# Fitting an antibody Fv to a bacterial Hpt domain

The antibody covered a mostly helical surface of a bacterial Hpt domain-containing protein. One stretch of it ran from a cluster of acidic residues, through a hydrophobic patch, to a pair of lysines. A second offered a leucine and several small side chains, interspersed with arginines.

Target sequence: MSENDFDVVLEELTDRAVGKLLKADTYDASAFDALEDHIWKKAEGLQSETAISKQLLLAIRSATGAIRSRAEYLPAVRQQLHRANDFDVLLDRLIAGERRADRTPGIPRII

Starting design: VH: QVQLQESGPGLVKPSETLSLTCTVSGFSISKQDFHWVRQAPGKGLEWLGVILSDGVTVYNTPFTSRLTISVDTSKNQFSLKLSSVTAADTAVYYCARLKLLSGLHWGQGTLVTVSS VL: EIVLTQSPDFQSVTPKEKVTITCRASQSVNIYLHWYQQKPDQSPKLLIKHASELHSGIPSRFSGSGSGTDFTLTINSLEAEDAATYYCQQHFDLYLTFGQGTKLEIK

Co-folded model of the target and the binder:
């Protein structure tokens, strides 16, 4: 089973985090943390892949879009704008083939 | 596979309460959001409201005084009650589940006619 | 409330021609816009999700584009079976809303 196959857990986590934000104007921090953690777990399996599923890309794009759109008029979400940036960085690192542990601030990577 | 099935009386008299049930099969409803949508004959689709997984309801503005959406987790069902109906409430009523990444899943719909 | 306005309301079309239907939102809905096809006496059928993603089992002659406020559904080579009413729908807001519908007929 490829990490690029349809992922039922990703769908569920995205609904809990992003879906709740869109449907109820509620930022659930633990739900967004769980979504991010799951995507990072998938990153371990994606290092040997040359493709990223549309499902995964949409989940990330949906998270950034929902947070930024609601931050325009919800103060509680505006305080979470840094999380949209976190998902942007996550996408860049997935494209680069990185795992969560591949960057440690202040410590150069040795190839 | 998740399946949604509407049921209820096909005929309701004016001023009475329209009552419908959506039976969910394939999983427990306790973690999901469920919507009601209707379509009057020859007309477009009209969203009525939603019950969220935490029990919060959001109703479309024209229906806030007449609409109740509720859930019965023991029967894996959610329901619609629309009070004080008139002929304008004659429609096909759909229950539906919206998943952000995989789209909308509709029931088959049930026609309710409001007539004396 | 986010209002979705479709254009045209009605179009009579010739088979094999390209058909374009537009949906304009009163405020940005990002990519959270779906397209449905509905034939008489049937429930709506999902065609396009998230503005541009073709739903499983839908013929490739259907495509969608757009984001923000302006969206387009395209049928590149119309088949007789495509005669139906088409709706756009957004789920960006707390309240779901639908476009008023576009009815396509075969000439």
């Amino acid at each position: 089973m490829s990490e690029n196959d349809f992922d039922v857990v990703l769908e569920e986590l995205t609904d809990r985090a992003v879906g709740k934000l869109l449907k109820a104007d509620t930022y659930d921090a633990s739900a967004f943390d769980a979504l991010e953690d799951h995507i990072w777990k998938k990153a371990e399996g994606l290092q040997s892949e040359t493709a990223i599923s549309k499902q995964l890309l949409l989940a990330i794009r949906s998270a950034t879009g929902a947070i930024r759109s609601r931050a325009e008029y919800l103060p509680a979400v505006r305080q979470q704008l840094h999380r949209a940036n976190d998902f942007d960085v996550l996408l860049d690192r997935l494209i680069a083939g990185e795992r969560r542990a591949d960057r440690t601030p202040g410590i150069p990577r040795i190839i | 596979q998740v399946q949604l099935q509407e049921s209820g009386p096909g005929l309701v008299k004016p001023s009475e309460t329209l009552s419908l049930t959506c039976t969910v099969s394939g999983f427990s409803i306790s973690k999901q959001d469920f919507h009601w949508v209707r379509q009057a004959p020859g007309k477009g689709l009209e969203w009525l409201g939603v019950i969220l997984s935490d029990g919060v309801t959001v109703y479309n503005t024209p229906f806030t005084s007449r609409l109740t959406i509720s859930v019965d987790t023991s029967k894996n069902q959610f329901s619609l009650k629309l009070s004080s109906v008139t002929a304008a409430d004659t429609a096909v009523y759909y229950c539906a589940r919206l998943k952000l990444l995989s789209g909308l899943h509709w029931g088959q719909g049930t026609l309710v006619t409001v007539s004396s | 409330e986010i209002v979705l306005t479709q254009s045209p309301d009605f179009q009579s079309v010739t088979p094999k021609e390209k058909v374009t239907i537009t949906c304009r939102a009163s405020q940005s809905v990002n990519i959270y816009l779906h397209w449905y096809q509905q034939k008489p006496d049937q429930s709506p059928k999902l065609l396009i999700k998230h503005a541009s993603e073709l739903h499983s089992g839908i013929p490739s002659r259907f495509s969608g584009s757009g984001s923000g406020t302006d969206f387009t559904l395209t049928i590149n080579s119309l088949e007789a079976e495509d005669a139906a009413t088409y709706y756009c729908q957004q789920h960006f807001d707390l309240y779901l809303t639908f476009g008023q519908g576009t009815k396509l007929e075969i000439k």

All structures and outcomes here came from computational assessment of the interface, and none was measured in the laboratory. Residues are numbered sequentially along each chain, without an antibody numbering scheme.

At the start, heavy-chain CDR-H3 lay against target E11, D15, V18 and L58, and heavy-chain D33 formed a salt bridge with target K23. The light-chain loops reached target L22 to D25 and the stretch from L58 to R70. Each trial mutated the template, meaning the best design so far, and was compared with it.

## Trial 1: Heavy-chain L100H

Heavy-chain L100H underperformed the template by a wide margin in silico. The leucine had rested against target V18 while its backbone hydrogen-bonded to D15. A polar imidazole may have suited that spot less than a hydrophobic side chain, but the variant could not be placed reliably, so its contacts were unknown.

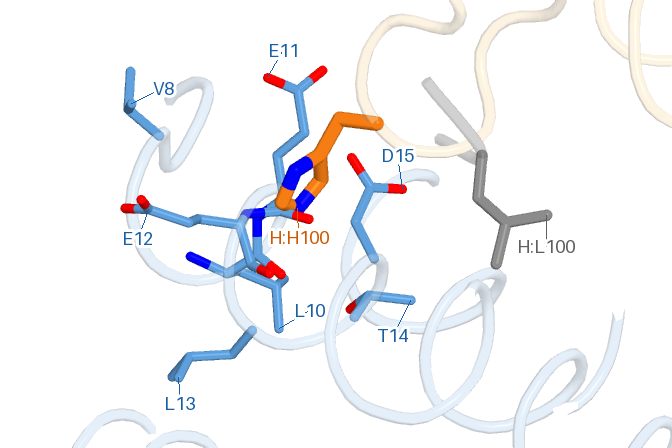
Heavy-chain L100H overlaid on the earlier pose near target E11, T14 and D15, with the old side chain gray, the new one orange and target residues blue. Dashes in these pictures mark polar contacts in a single prediction; the description keeps to bonds found in a majority of the models.

## Trial 2: Heavy-chain L101S

With heavy-chain L101S, the design greatly underperformed in silico. The leucine had bridged both stretches of the site, touching target T14, L58 and A59. No dependable binding mode emerged for the variant; presumably serine was too small and polar to replace that packing.

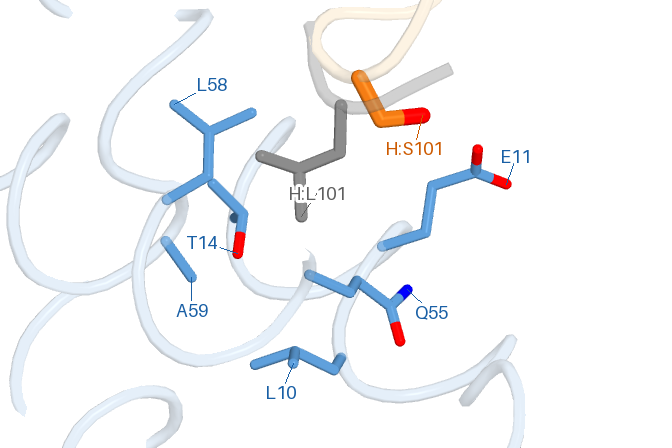
Heavy-chain L101S, superposed on the earlier pose, with target T14, L58 and A59.

## Trial 3: Heavy-chain S102K + light-chain L94F

The pair heavy-chain S102K + light-chain L94F severely underperformed in silico. Heavy-chain S102 had hydrogen-bonded to target E11, and light-chain L94, in CDR-L3, had lain against target K23, A24 and D25. Either bulkier replacement might have crowded the interface, but the modelled complex was too uncertain to tell.

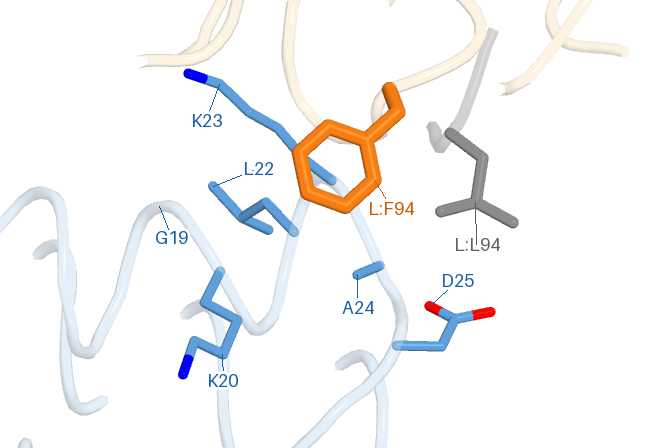
Light-chain L94F, overlaid on the earlier pose, beside target K23, A24 and D25.

## Trial 4: Heavy-chain K99N + L101I

Heavy-chain K99N + L101I also underperformed heavily in silico, leaving the starting design as the template. The lysine had contacted target E11 and formed a salt bridge with D15, which neutral asparagine could not reproduce. Isoleucine changed the shape of the side chain that had met target T14, L58 and A59. There was no trustworthy pose, and the two effects could not be separated.

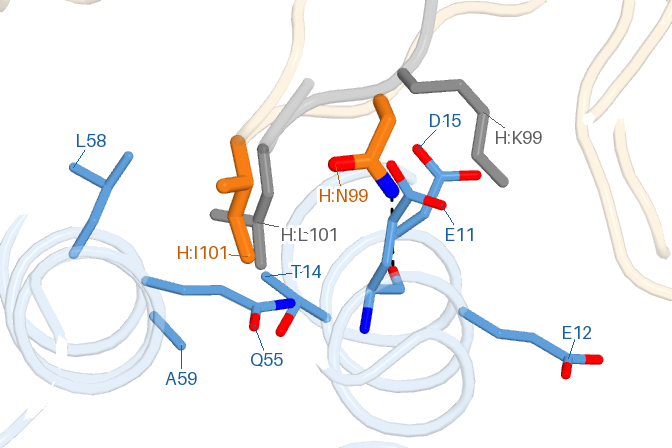
Heavy-chain K99N + L101I with target E11, T14, D15, L58 and A59.

## Trial 5: Light-chain D93W

Light-chain D93W far outperformed the template in silico and was carried forward. The CDR-L3 aspartate had only grazed target L22 and R70, whereas tryptophan lay against S69, R70 and Y73. The broad indole probably buried surface that a short carboxylate had left uncovered.

Elsewhere, heavy-chain H35, L52 and L100 gained contacts with target K23, K20 and L22, respectively, while heavy-chain K99 lost its packing against target D15.

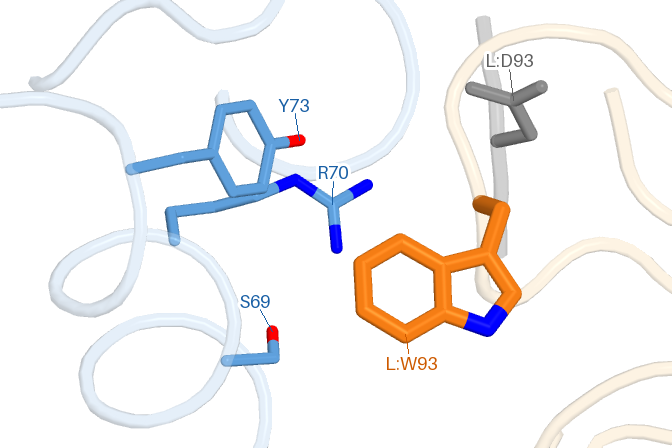
Light-chain D93W with target S69, R70 and Y73.

## Trial 6: Heavy-chain L100I + S102N

Heavy-chain L100I + S102N roughly matched the template in silico and was not kept. Isoleucine preserved the backbone hydrogen bond to target D15 and the contact with V18, exchanging L22 for packing against D15 and G19. Asparagine maintained the hydrogen bond to target E11.

Other changes may have cancelled out. Heavy-chain K99 gained a salt bridge to target E11, for example, while heavy-chain D33 lost its bridge to target K23.

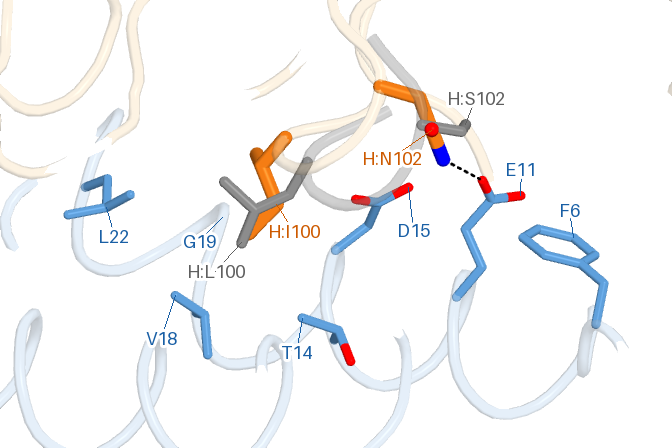
Heavy-chain L100I + S102N among target E11, D15, V18, G19 and L22.

## Trial 7: Heavy-chain L98E + L100F

In silico, heavy-chain L98E + L100F outperformed the template and replaced it. Heavy-chain L98 had leaned on target K23, but the glutamate found no consistent partner. The pose shifted, and the phenylalanine lay against target E11, E12 and D15, where the leucine had packed against V18 and L22.

Heavy-chain L101 now reached target L22 and K23, and light-chain Y32 also met L22. Heavy-chain K31 no longer sat near the like charge of target R16. The gain may have come from this overall reseating, and neither mutation could be credited alone.

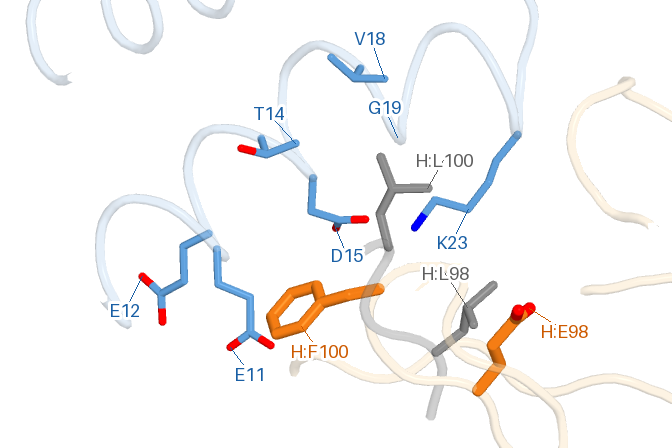
Heavy-chain L98E + L100F with target E11, E12, D15, V18 and K23.

## Trial 8: Light-chain W93N + L94I

The light-chain W93N + L94I variant sharply underperformed in silico. Asparagine gave up the tryptophan's contacts with target S69 and Y73, and neighbouring light-chain F92 lost target G65. Isoleucine kept target A24 and D25, adding K23 and a backbone-to-backbone hydrogen bond with L22. Given trial 5, removal of the indole was the likelier cause.

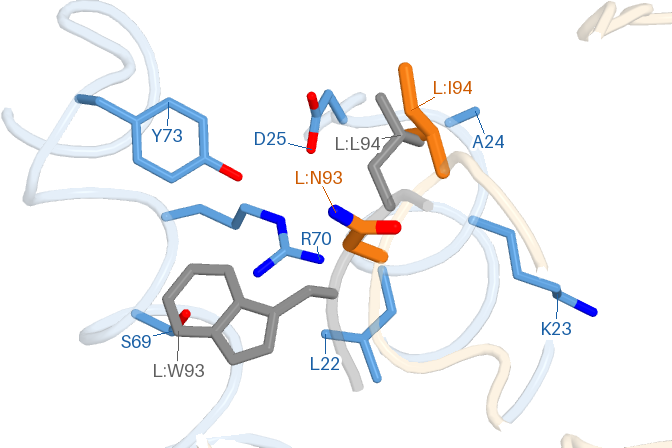
Light-chain W93N + L94I with target L22 to D25, S69, R70 and Y73.

## Trial 9: Heavy-chain L101F + light-chain L94D

Combining heavy-chain L101F + light-chain L94D produced a design that greatly underperformed in silico. Phenylalanine touched target V18, G19 and L22, where leucine had covered L22 and K23. The aspartate lost the light-chain leucine's hold on target A24 and D25, perhaps because D25 repelled it. New contacts, including a salt bridge from heavy-chain E98 to target K23, did not compensate, though which mutation cost more remained open.

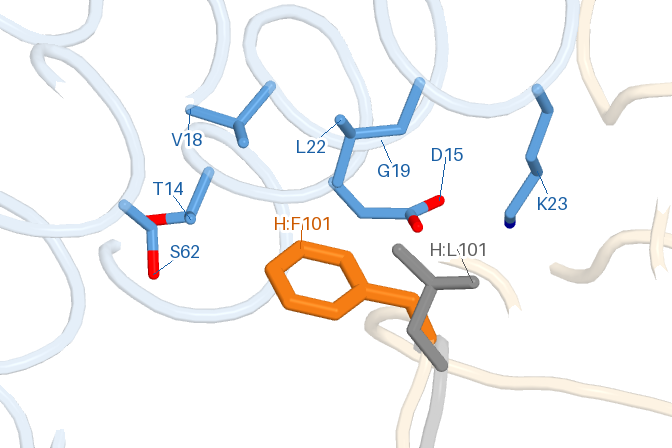
Heavy-chain L101F beside target V18, G19, L22 and K23.

## Trial 10: Light-chain I31F + H91Q

Light-chain I31F + H91Q outperformed the template in silico, and both mutations were retained. Their own contacts explained little: phenylalanine in CDR-L1 met target L58 as isoleucine had, and glutamine in CDR-L3 stayed at the fringe of the interface.

The benefit may have been indirect. Heavy-chain E98 formed a salt bridge with target K23, heavy-chain L101 added target G19, and light-chain F92 added target A66, although light-chain W93 lost target Y73.

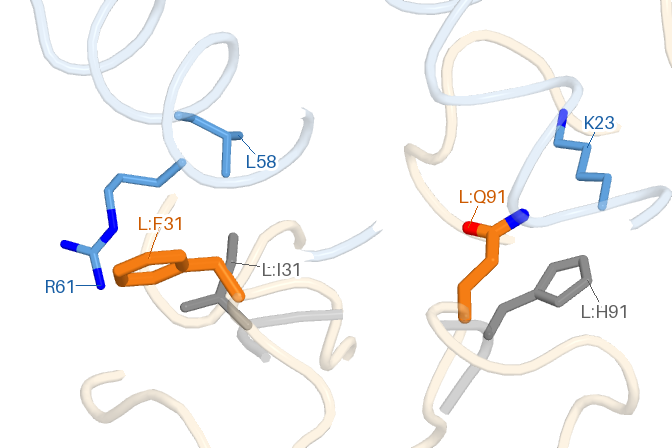
Light-chain I31F + H91Q with target K23, L58 and R61.

## Trial 11: Heavy-chain E98R + light-chain L94F

Heavy-chain E98R + light-chain L94F underperformed by a large margin in silico. Reversing the charge replaced the salt bridge to target K23 with one to E12 and brought the arginine close to the positive target R16. The phenylalanine sat against target D15, R16, G19 and K20, away from the leucine's site at K23 to D25, and heavy-chain L101 lost target L22 and K23. Together these changes suggested that the antibody had slipped out of register.

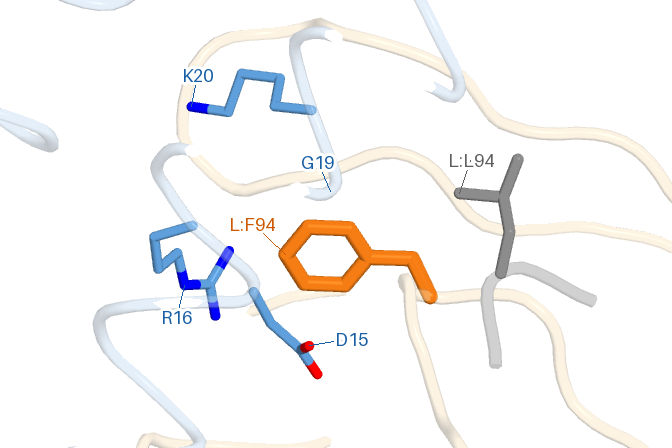
Light-chain L94F with target D15, R16, G19 and K20, the old binder superposed on the new pose.

## Trial 12: Light-chain F92W

Light-chain F92W ran about level with the template in silico, so phenylalanine stayed. Both CDR-L3 rings covered target L22, G65 and A66, and the backbone hydrogen bond to R70 persisted. Tryptophan traded target S69 for S62, while light-chain Y32 lost target L22. This patch of mostly small residues apparently accommodated either ring without rewarding the extra size.

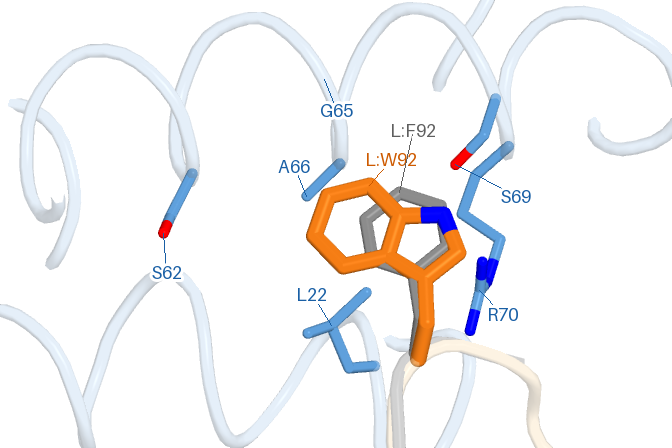
Light-chain F92W among target L22, S62, G65, A66, S69 and R70.

## Trial 13: Heavy-chain V56Y + light-chain Y32R

With heavy-chain V56Y + light-chain Y32R, the antibody underperformed in silico. The new CDR-H2 tyrosine rested on target A24, which valine had only brushed. In CDR-L1, arginine kept a hydrogen bond to target S62 but lost the ring's packing against L22, L58 and S62. Light-chain H50 also came off target L58. Uncovering those leucines plausibly outweighed the gains, although the mutations were not tried separately.

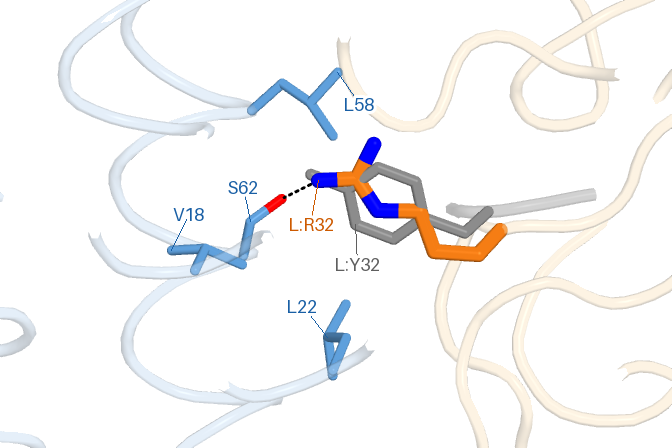
Light-chain Y32R with target V18, L22, L58 and S62.

## Trial 14: Heavy-chain D54E + L101I

Heavy-chain D54E + L101I was on a par with the template in silico and was not adopted. The CDR-H2 glutamate lost the aspartate's salt bridge to target K20. Isoleucine held target V18, G19 and L22 but no longer reached K23. Neither lost contact seemed essential while the hydrophobic patch stayed covered.

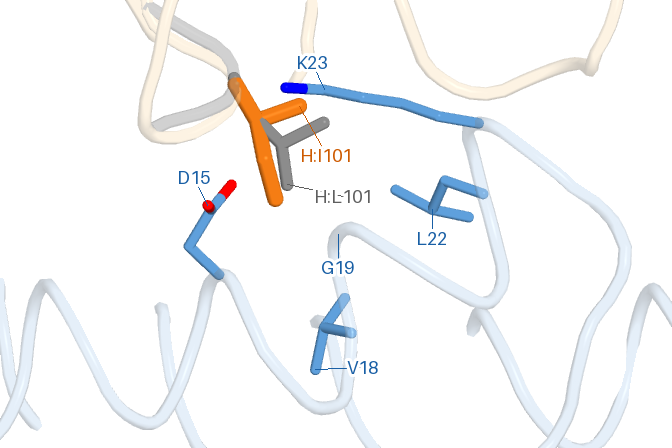
Heavy-chain L101I beside target V18, G19, L22 and K23.

## Trial 15: Light-chain H50T + W93E

In silico, light-chain H50T + W93E underperformed the template. Threonine in CDR-L2 still touched target L58, but glutamate lost the tryptophan's contact with S69 and merely skimmed L22 and R70, much like the original aspartate. Heavy-chain D33 and E98 also ended up near the like charge of target D15. The missing indole was again the leading suspect, though not isolated here.

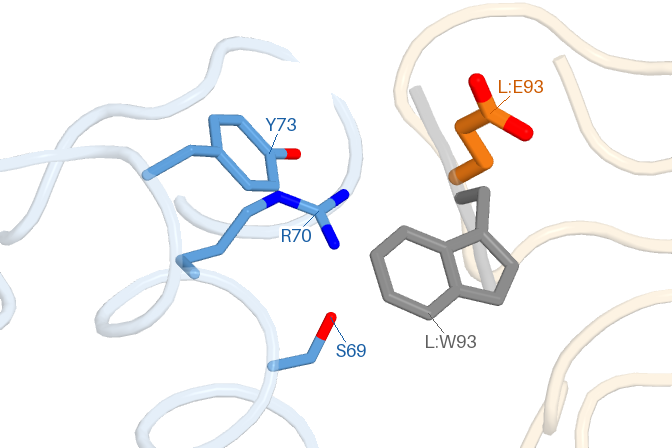
Light-chain W93E with target S69, R70 and Y73.

## The final design

The best design was the template from trial 10, carrying heavy-chain L98E + L100F and light-chain I31F + H91Q + D93W. It far outperformed the starting design in silico, and its interface was predicted with confidence.

Final sequence: VH: QVQLQESGPGLVKPSETLSLTCTVSGFSISKQDFHWVRQAPGKGLEWLGVILSDGVTVYNTPFTSRLTISVDTSKNQFSLKLSSVTAADTAVYYCAREKFLSGLHWGQGTLVTVSS VL: EIVLTQSPDFQSVTPKEKVTITCRASQSVNFYLHWYQQKPDQSPKLLIKHASELHSGIPSRFSGSGSGTDFTLTINSLEAEDAATYYCQQQFWLYLTFGQGTKLEIK

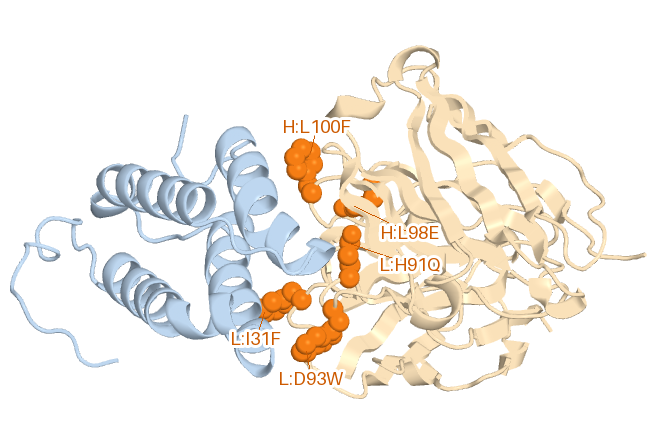
The whole final complex, with the target pale blue, the binder pale orange and side chains that differ from the start as orange spheres.

## What this target wanted from a binder

The predictions favored aromatic light-chain residues over the target surface formed by L22, L58 and S62 to R70. Tryptophan at light-chain 93 had the clearest support, since it helped on its own. Light-chain 92 accepted phenylalanine or tryptophan, and light-chain Y32 combined packing with a hydrogen bond. Light-chain L94 supplied aliphatic cover for target K23 to D25.

In the heavy chain, they favored a hydrophobic residue at 100 and leucine at 101, where isoleucine was tolerated in the later pose over target V18, G19 and L22. Acidic heavy-chain D33 and E98 paired with target K23. Heavy-chain L98E + L100F and light-chain I31F + H91Q were supported only as pairs.

The predictions argued most directly against histidine at heavy-chain 100 and serine at heavy-chain 101. Short polar or acidic residues at light-chain 93 also fared poorly. Arginine at heavy-chain 98 or light-chain 32, and aspartate or phenylalanine at light-chain 94, appeared only in underperforming pairs, so the case for avoiding each was less certain.